# Editing a minibinder against a bacterial endonuclease

The target is a bacterial endonuclease, an enzyme that cuts within nucleic acid chains, and the sequence here may cover just one domain of it.

Target sequence: METEDCKGYIYILTTKDNNVLYIGSTVDLKRRLRQHKNGHTIFTHKYHLSKLVWYQEFASISNARIREKQMKKWNRQWKINIINKLNPHWTDLDL

The site centres on a strand running from Leu21 to Ser25. Around it lie Val20, the aromatic Phe43 and Tyr47, and helical positions rich in positive charge, including Lys72, Arg76 and Lys79.

The starting 77-residue minibinder: QNYYEPDINVERLESDNPDIVVHRVDVELRGEDDLLSLPFIMEYERKADEFIVITNKEYIEEFLDEAKEAVLEEIKQ

Co-folded model of the target and the binder:
Amino acid sequence: METEDCKGYIYILTTKDNNVLYIGSTVDLKRRLRQHKNGHTIFTHKYHLSKLVWYQEFASISNARIREKQMKKWNRQWKINIINKLNPHWTDLDL
Amino acid sequence: QNYYEPDINVERLESDNPDIVVHRVDVELRGEDDLLSLPFIMEYERKADEFIVITNKEYIEEFLDEAKEAVLEEIKQ
């Protein structure tokens, strides 16, 4: 039941034109995506971030948050590169 | 409703016109569990001393002065 040891996710949302990128982490990806779609988060509502283009599951949310901090240090092109590798057409993964 | 201070990163891009300097200006807003990366393409025309924002123009207003300063600082270096 402890959230620190449960599964974690890192995910990337983008705009329809693939321009603005949003990176987040969560223990419950589907619930978090519903919150974004319902306009309950400032950035995703303001910038119309509606398309899920990448995510990764981790056995531990602690590890996901460590990787997220590393990814925040990457420049924008590196973030684009990981998307291109797994989702080269930038289709909405729509969970 | 408090936002983290933005980080502004600039990268000079290739330009076919020597009178125009082109930059990608990436405004990054960092939270504890998230990051927004909001890019702008900005052109600086040397002869006119003017900036033109090419992309995401509707979002630049609140960052415009900082973006211009970052571009000019990169050019001076």
């Amino acid at each position: 039941m402890e959230t620190e040891d449960c599964k974690g996710y890192i995910y990337i949302l983008t705009t329809k034109d693939n321009n603005v990128l949003y990176i987040g982490s969560t223990v419950d990806l589907k619930r978090r995506l519903r919150q974004h779609k319902n306009g309950h988060t400032i950035f995703t509502h303001k910038y119309h971030l509606s398309k899920l283009v990448w995510y990764q599951e981790f056995a531990s949310i602690s590890n996901a948050r460590i990787r997220e901090k590393q990814m925040k240090k990457w420049n924008r092109q590196w973030k684009i590169n990981i998307i291109n590798k797994l989702n080269p057409h930038w289709t909405d993964l729509d969970l | 409703q408090n936002y983290y201070e933005p980080d502004i990163n600039v990268e000079r891009l290739e330009s076919d016109n020597p009178d125009i300097v082109v930059h990608r200006v990436d405004v990054e807003l960092r939270g504890e569990d998230d990051l927004l990366s909001l890019p702008f393409i900005m052109e600086y025309e040397r002869k006119a001393d003017e900036f033109i924002v090419i992309t995401n123009k509707e979002y630049i207003e609140e960052f415009l002065d900082e973006a211009k300063e970052a571009v000019l600082e990169e050019i001076k270096q």

None of these binders has been made or tested, and all structures and binding effects are computed. Each step edits the running best and is compared with it.

## 1. What does E28W do?

Prediction: E28W is far inferior by the score. The binder's Glu28, on its second strand, forms a salt bridge with the target's Lys79. With tryptophan there, the model cannot place the binder confidently. Losing the negative charge, adding a bulky ring, or both may be responsible.

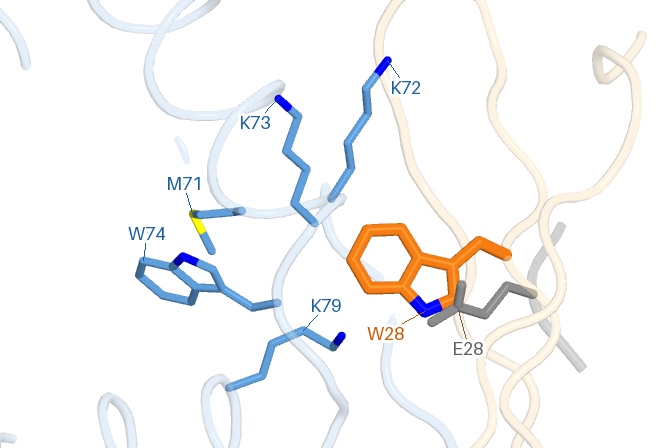
E28W near the target's Lys72, Trp74 and Lys79, with the old side chain gray, the new one orange and target residues blue. Dashes in these pictures mark polar contacts in a single prediction; the text follows the consensus of the predictions, so the two can differ.

## 2. How do R30E and L35N fare together?

Prediction: With R30E and L35N, the binder is less likely to bind, by the model. Its Arg30 hydrogen-bonds to the backbone of the target's Lys72. Its Leu35, on the third strand, pairs backbones with the target's Ile23 and packs against Ile23 and Lys72. Glutamate cannot donate arginine's hydrogen bond, and asparagine is a polar substitute for leucine. Either could explain why no reliable complex emerges.

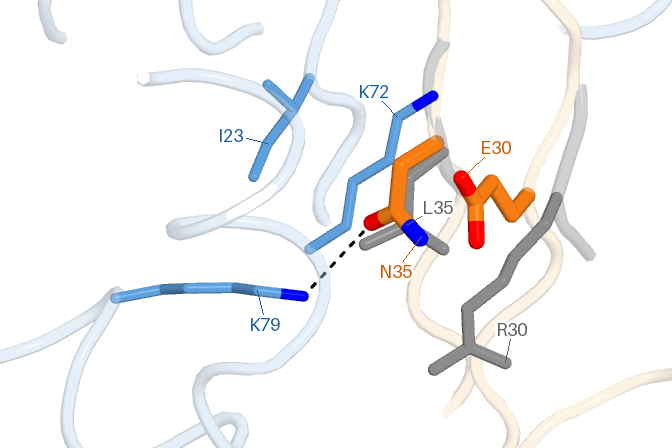
R30E and L35N with the target's Ile23, Lys72 and Lys79.

## 3. What happens with E62D?

Prediction: E62D is tolerated, with essentially no change. The binder's loop residue Glu62 makes a salt bridge with the target's Lys46, which the shorter aspartate hardly reaches. That bridge therefore seems to contribute little. The running best keeps Glu62.

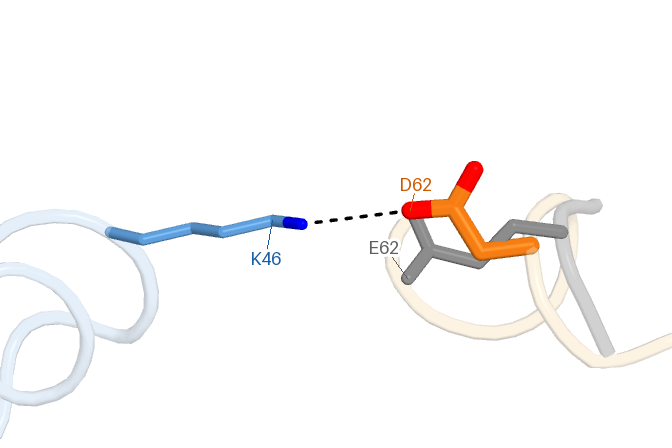
E62D beside the target's Lys46.

## 4. How does R30K compare?

Prediction: R30K raises predicted affinity and enters the running best. Lysine keeps the positive charge on the binder's second strand, but only grazes the target's Lys72, whose backbone arginine hydrogen-bonded. Elsewhere, the binder's Ser37 gains a backbone hydrogen bond to the target's Arg76. The smaller side chain may let the neighbouring strand settle better.

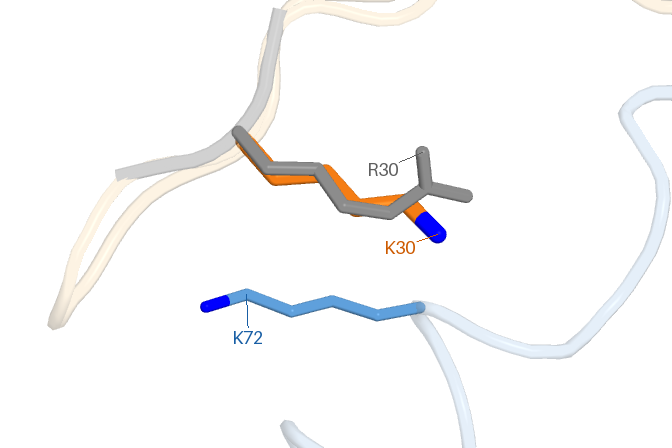
R30K beside the target's Lys72.

## 5. What comes of D33N with D34K?

Prediction: D33N with D34K is severely damaging. The binder's Asp33 pairs backbones with the target's Ser25. Asp34, which begins the third strand, packs against and hydrogen-bonds to the target's Tyr22, with a backbone hydrogen bond to Glu68 as well. The variant has no dependable bound arrangement. Removing two acids and adding a lysine plausibly suits this positively charged site poorly.

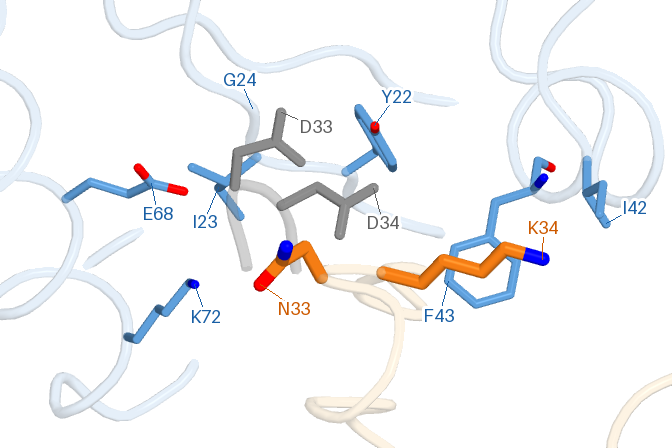
D33N and D34K laid onto the earlier design's pose, near the target's Tyr22, Glu68 and Lys72.

## 6. What do D33L and S37L do?

Prediction: The design carrying D33L and S37L is inferior by the score. Both leucines keep their backbone pairing, and Leu33 packs against the target's Arg65, Leu37 against its Leu21 and Lys79. However, Ser37's hydrogen bonds to the target's Arg76 disappear. So do the binder's Glu28 salt bridge and Leu35 packing with Lys79, and its Asp26 contact with Arg76. The new hydrophobic contacts apparently fail to repay those losses.

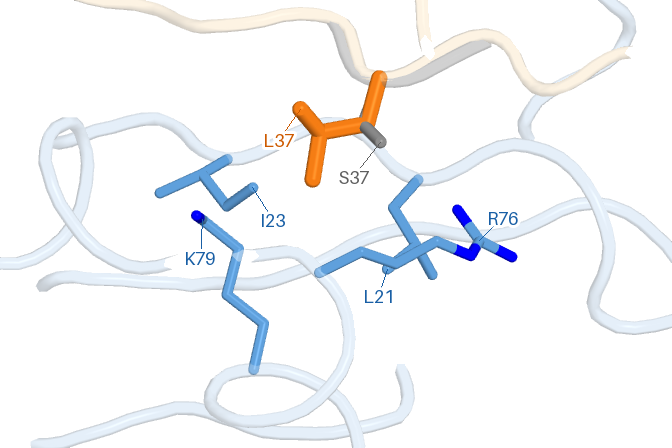
S37L among the target's Leu21, Ile23, Arg76 and Lys79.

## 7. How does D34K fare alongside Y59D?

Prediction: Predicted affinity is much lower with D34K and Y59D, and the binder's placement becomes uncertain. Lysine again replaces the aspartate that engages the target's Tyr22, while the binder's loop residue Tyr59 loses the ring that rests on the target's Tyr47. D34K is common to this step and step 5, which casts suspicion on it without isolating it.

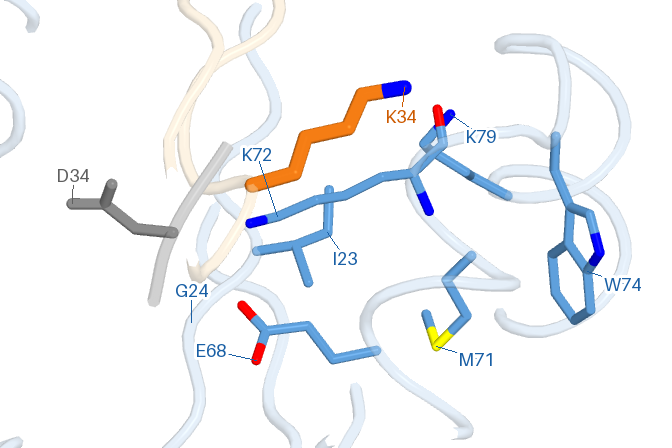
D34K laid onto the earlier design's pose, near the target's Ile23, Glu68 and Lys72.

## 8. What about D34E with L38Q?

Prediction: D34E with L38Q makes binding far less likely, by the model, which finds no convincing complex. Glutamate keeps the charge of the binder's Asp34 but lengthens it, possibly spoiling the fit to the target's Tyr22. Glutamine puts a polar group where the binder's Leu38 packs against the target's Val20 and Tyr47. Either change could be costly.

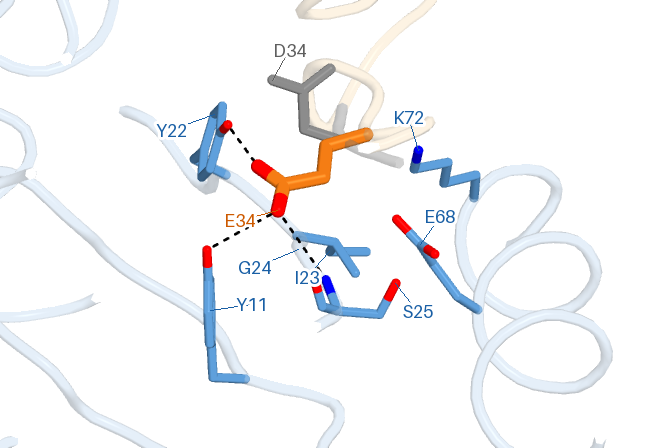
D34E near the target's Tyr22, Ser25, Glu68 and Lys72.

## 9. How do D33S and N56S compare?

Prediction: D33S plus N56S is strongly damaging. In the binder's loops, Asp33 pairs with the target's Ser25 and Asn56 hydrogen-bonds to its Asn19. Serine removes the charge at one position and shortens the reach at the other. The model no longer settles on a bound position, so the responsible loss is unclear.

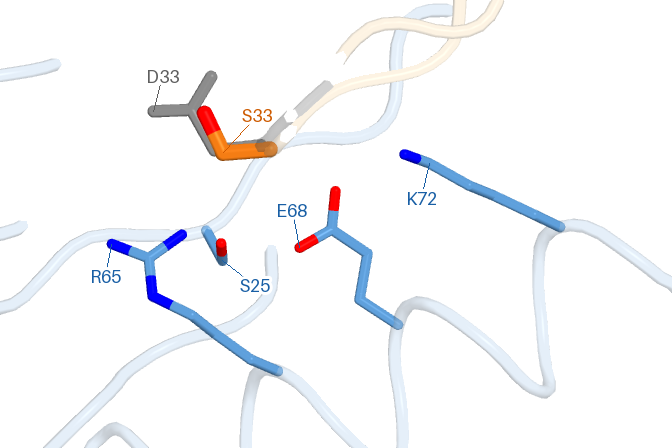
D33S near the target's Ser25, Arg65, Glu68 and Lys72.

## 10. What is the effect of E45V?

Prediction: E45V leaves predicted affinity about level. The position lies on the binder's third strand, but neither glutamate nor valine makes lasting contact with the target, which probably explains the indifference. The edit is not kept.

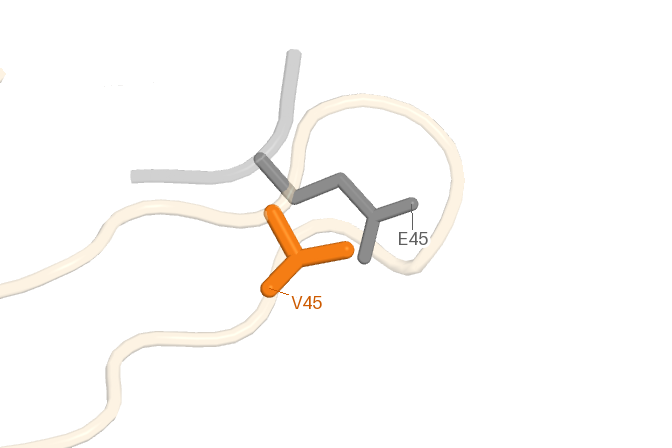
E45V, with no target residue close enough to be drawn.

## 11. What happens with L29F and E62A?

Prediction: L29F and E62A together are inferior by the score. The binder's Phe29 packs against the target's Phe43 as leucine did, while Ala62 gives up the bridge to Lys46. The binder's Asp26 gains a salt bridge with the target's Arg76, but its Leu36 leaves Val20, and its Glu32 and Ser37 lose backbone hydrogen bonds to Lys72 and Arg76. Since weakening the Lys46 bridge was harmless in step 3, the larger ring is the likelier cause, though it is never tried alone.

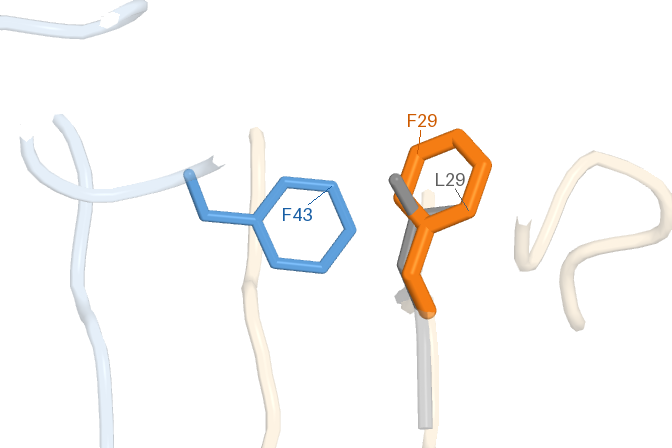
L29F beside the target's Phe43.

## 12. What do L35F and Y59M do?

Prediction: Predicted affinity falls sharply with L35F and Y59M. The binder's Phe35 retains the backbone pairing with the target's Ile23 and the packing against Ile23, Lys72 and Lys79. Its Met59 still touches the target's Tyr47 and adds Val20. These contacts do not explain the drop.

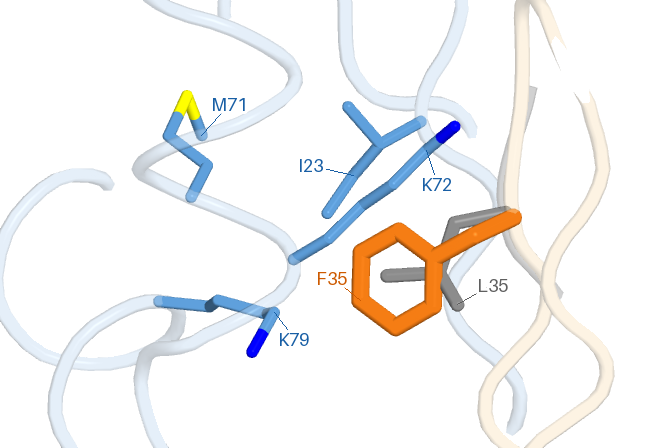
L35F among the target's Ile23, Met71, Lys72 and Lys79.

## 13. How do L13I and F40A fare?

Prediction: L13I with F40A is advantageous, and both join the running best. Neither binder position, one in a loop and one on the third strand, steadily touches the target before or after. Yet the binder's Tyr59 gains a hydrogen bond to the target's Asp17 and packing against Asn19 and Val20, while its Asn56 lets go of Asn19. The benefit may come indirectly, through a repositioned loop, and cannot be assigned to either edit.

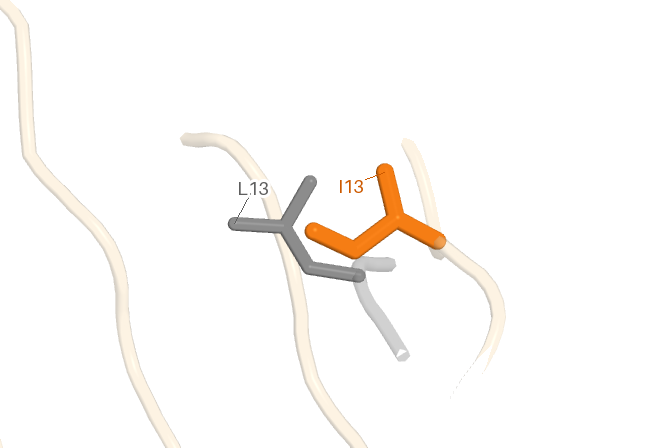
L13I, with no target residue near enough to be drawn.

## 14. What comes of D33E with P39S?

Prediction: The model rates the D33E and P39S variant less likely to bind. By now the binder's Asp33 also forms a salt bridge with the target's Arg65. Glutamate keeps that bridge but loses the backbone pairing with Ser25. The binder's Ser39 gains a backbone hydrogen bond with the target's Asn19 and still touches Arg76, but lacks proline's packing against Asn19 and Val20. Fit at one or both ends of the paired stretch seems to suffer.

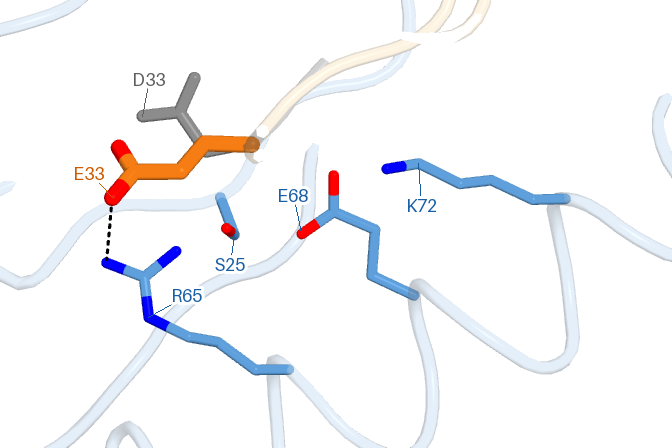
D33E near the target's Ser25, Arg65, Glu68 and Lys72.

## 15. How do E32D and L36R compare?

Prediction: E32D with L36R is far inferior by the score, with no trustworthy complex. The binder's Glu32 hydrogen-bonds to the target's Lys72 through its backbone, which aspartate could in principle also do. Its Leu36 nestles among the target's Val20, Tyr22, Phe43 and Tyr47. Forcing a long, charged arginine into that hydrophobic cluster is the more plausible problem.

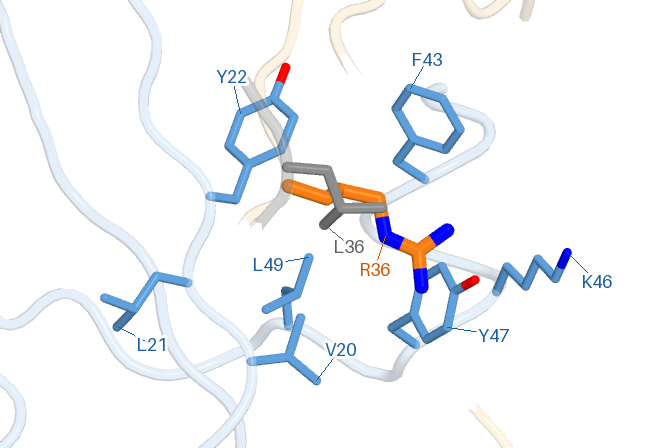
L36R laid onto the earlier design's pose, among the target's Val20, Tyr22, Phe43 and Tyr47.

## 16. What is the effect of P6K and D7E?

Prediction: Predicted affinity is higher with P6K and D7E, and both are carried forward. They sit on the binder's first strand, with no steady target contact before or after. The only new proximity puts the binder's Asp33 near the target's like-charged Glu68, which does not explain a gain. Replacing proline, a poor strand former, may help the binder's own fold.

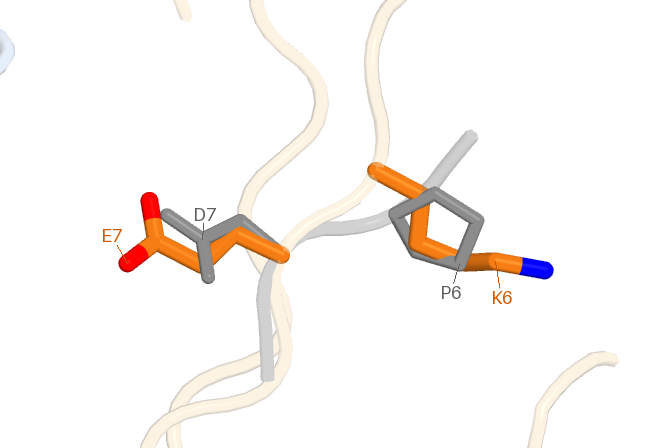
P6K and D7E, with no target residue close enough to be drawn.

## 17. What happens with Y4F and E32I?

Prediction: Y4F with E32I is damaging. The binder's loop residue Tyr4 packs against the target's Phe43, a contact that phenylalanine loses and the neighbouring Tyr3 takes over. Ile32 keeps the backbone hydrogen bond to the target's Lys72 but removes a negative charge near it. At the target's Asn19, the binder's Tyr59 loses its packing and Asn56 regains its hydrogen bond, while its Asp33 moves away from Glu68. These mixed changes point to no single cause.

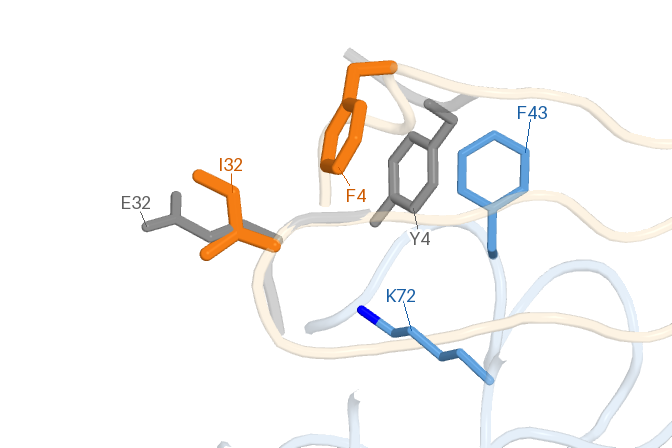
Y4F and E32I with the target's Phe43 and Lys72.

## What this target wants from a binder

The overall best is the design from step 16, carrying P6K, D7E, L13I, R30K and F40A. It is far superior to the start by the score, and its interface is modelled with confidence.

Final sequence: QNYYEKEINVERIESDNPDIVVHRVDVELKGEDDLLSLPAIMEYERKADEFIVITNKEYIEEFLDEAKEAVLEEIKQ

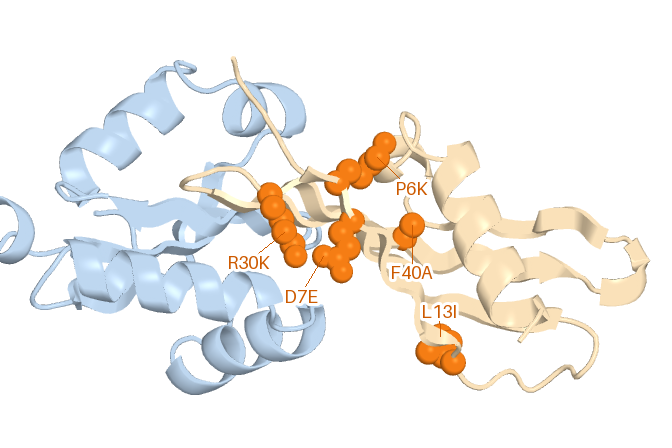
The whole final complex, with the target pale blue, the binder pale orange and side chains that differ from the start as orange spheres.

The predictions favor a binder that extends the target's sheet, with positions 33, 35 and 37 pairing backbones with the target's Ser25, Ile23 and Leu21. They favor hydrophobic side chains along that strand: Leu35 against the target's Ile23 and nearby lysines, Leu36 and Leu38 against its Val20 and Tyr47, and Pro39 against its Asn19 and Val20. The binder's Leu29 and Tyr4 cover the target's Phe43, and its Tyr59 reaches Asp17.

Among polar positions, they favor the binder's Glu28 opposite the target's Lys79, Ser37 at Arg76, and aspartates at 33 and 34, the latter engaging Tyr22. Lysine is preferred at 30, and in the final model it hydrogen-bonds to the backbone of the target's Lys72. The bridge to the target's Lys46 looks less important.

The predictions disfavor tryptophan at binder position 28. Less certainly, because the edits came in pairs, they disfavor replacing either aspartate, putting polar or charged groups at 35, 36 or 38, and enlarging 29, 35 or 37. Positions away from the interface deserve attention too, since four of the five retained edits make no steady contact with the target.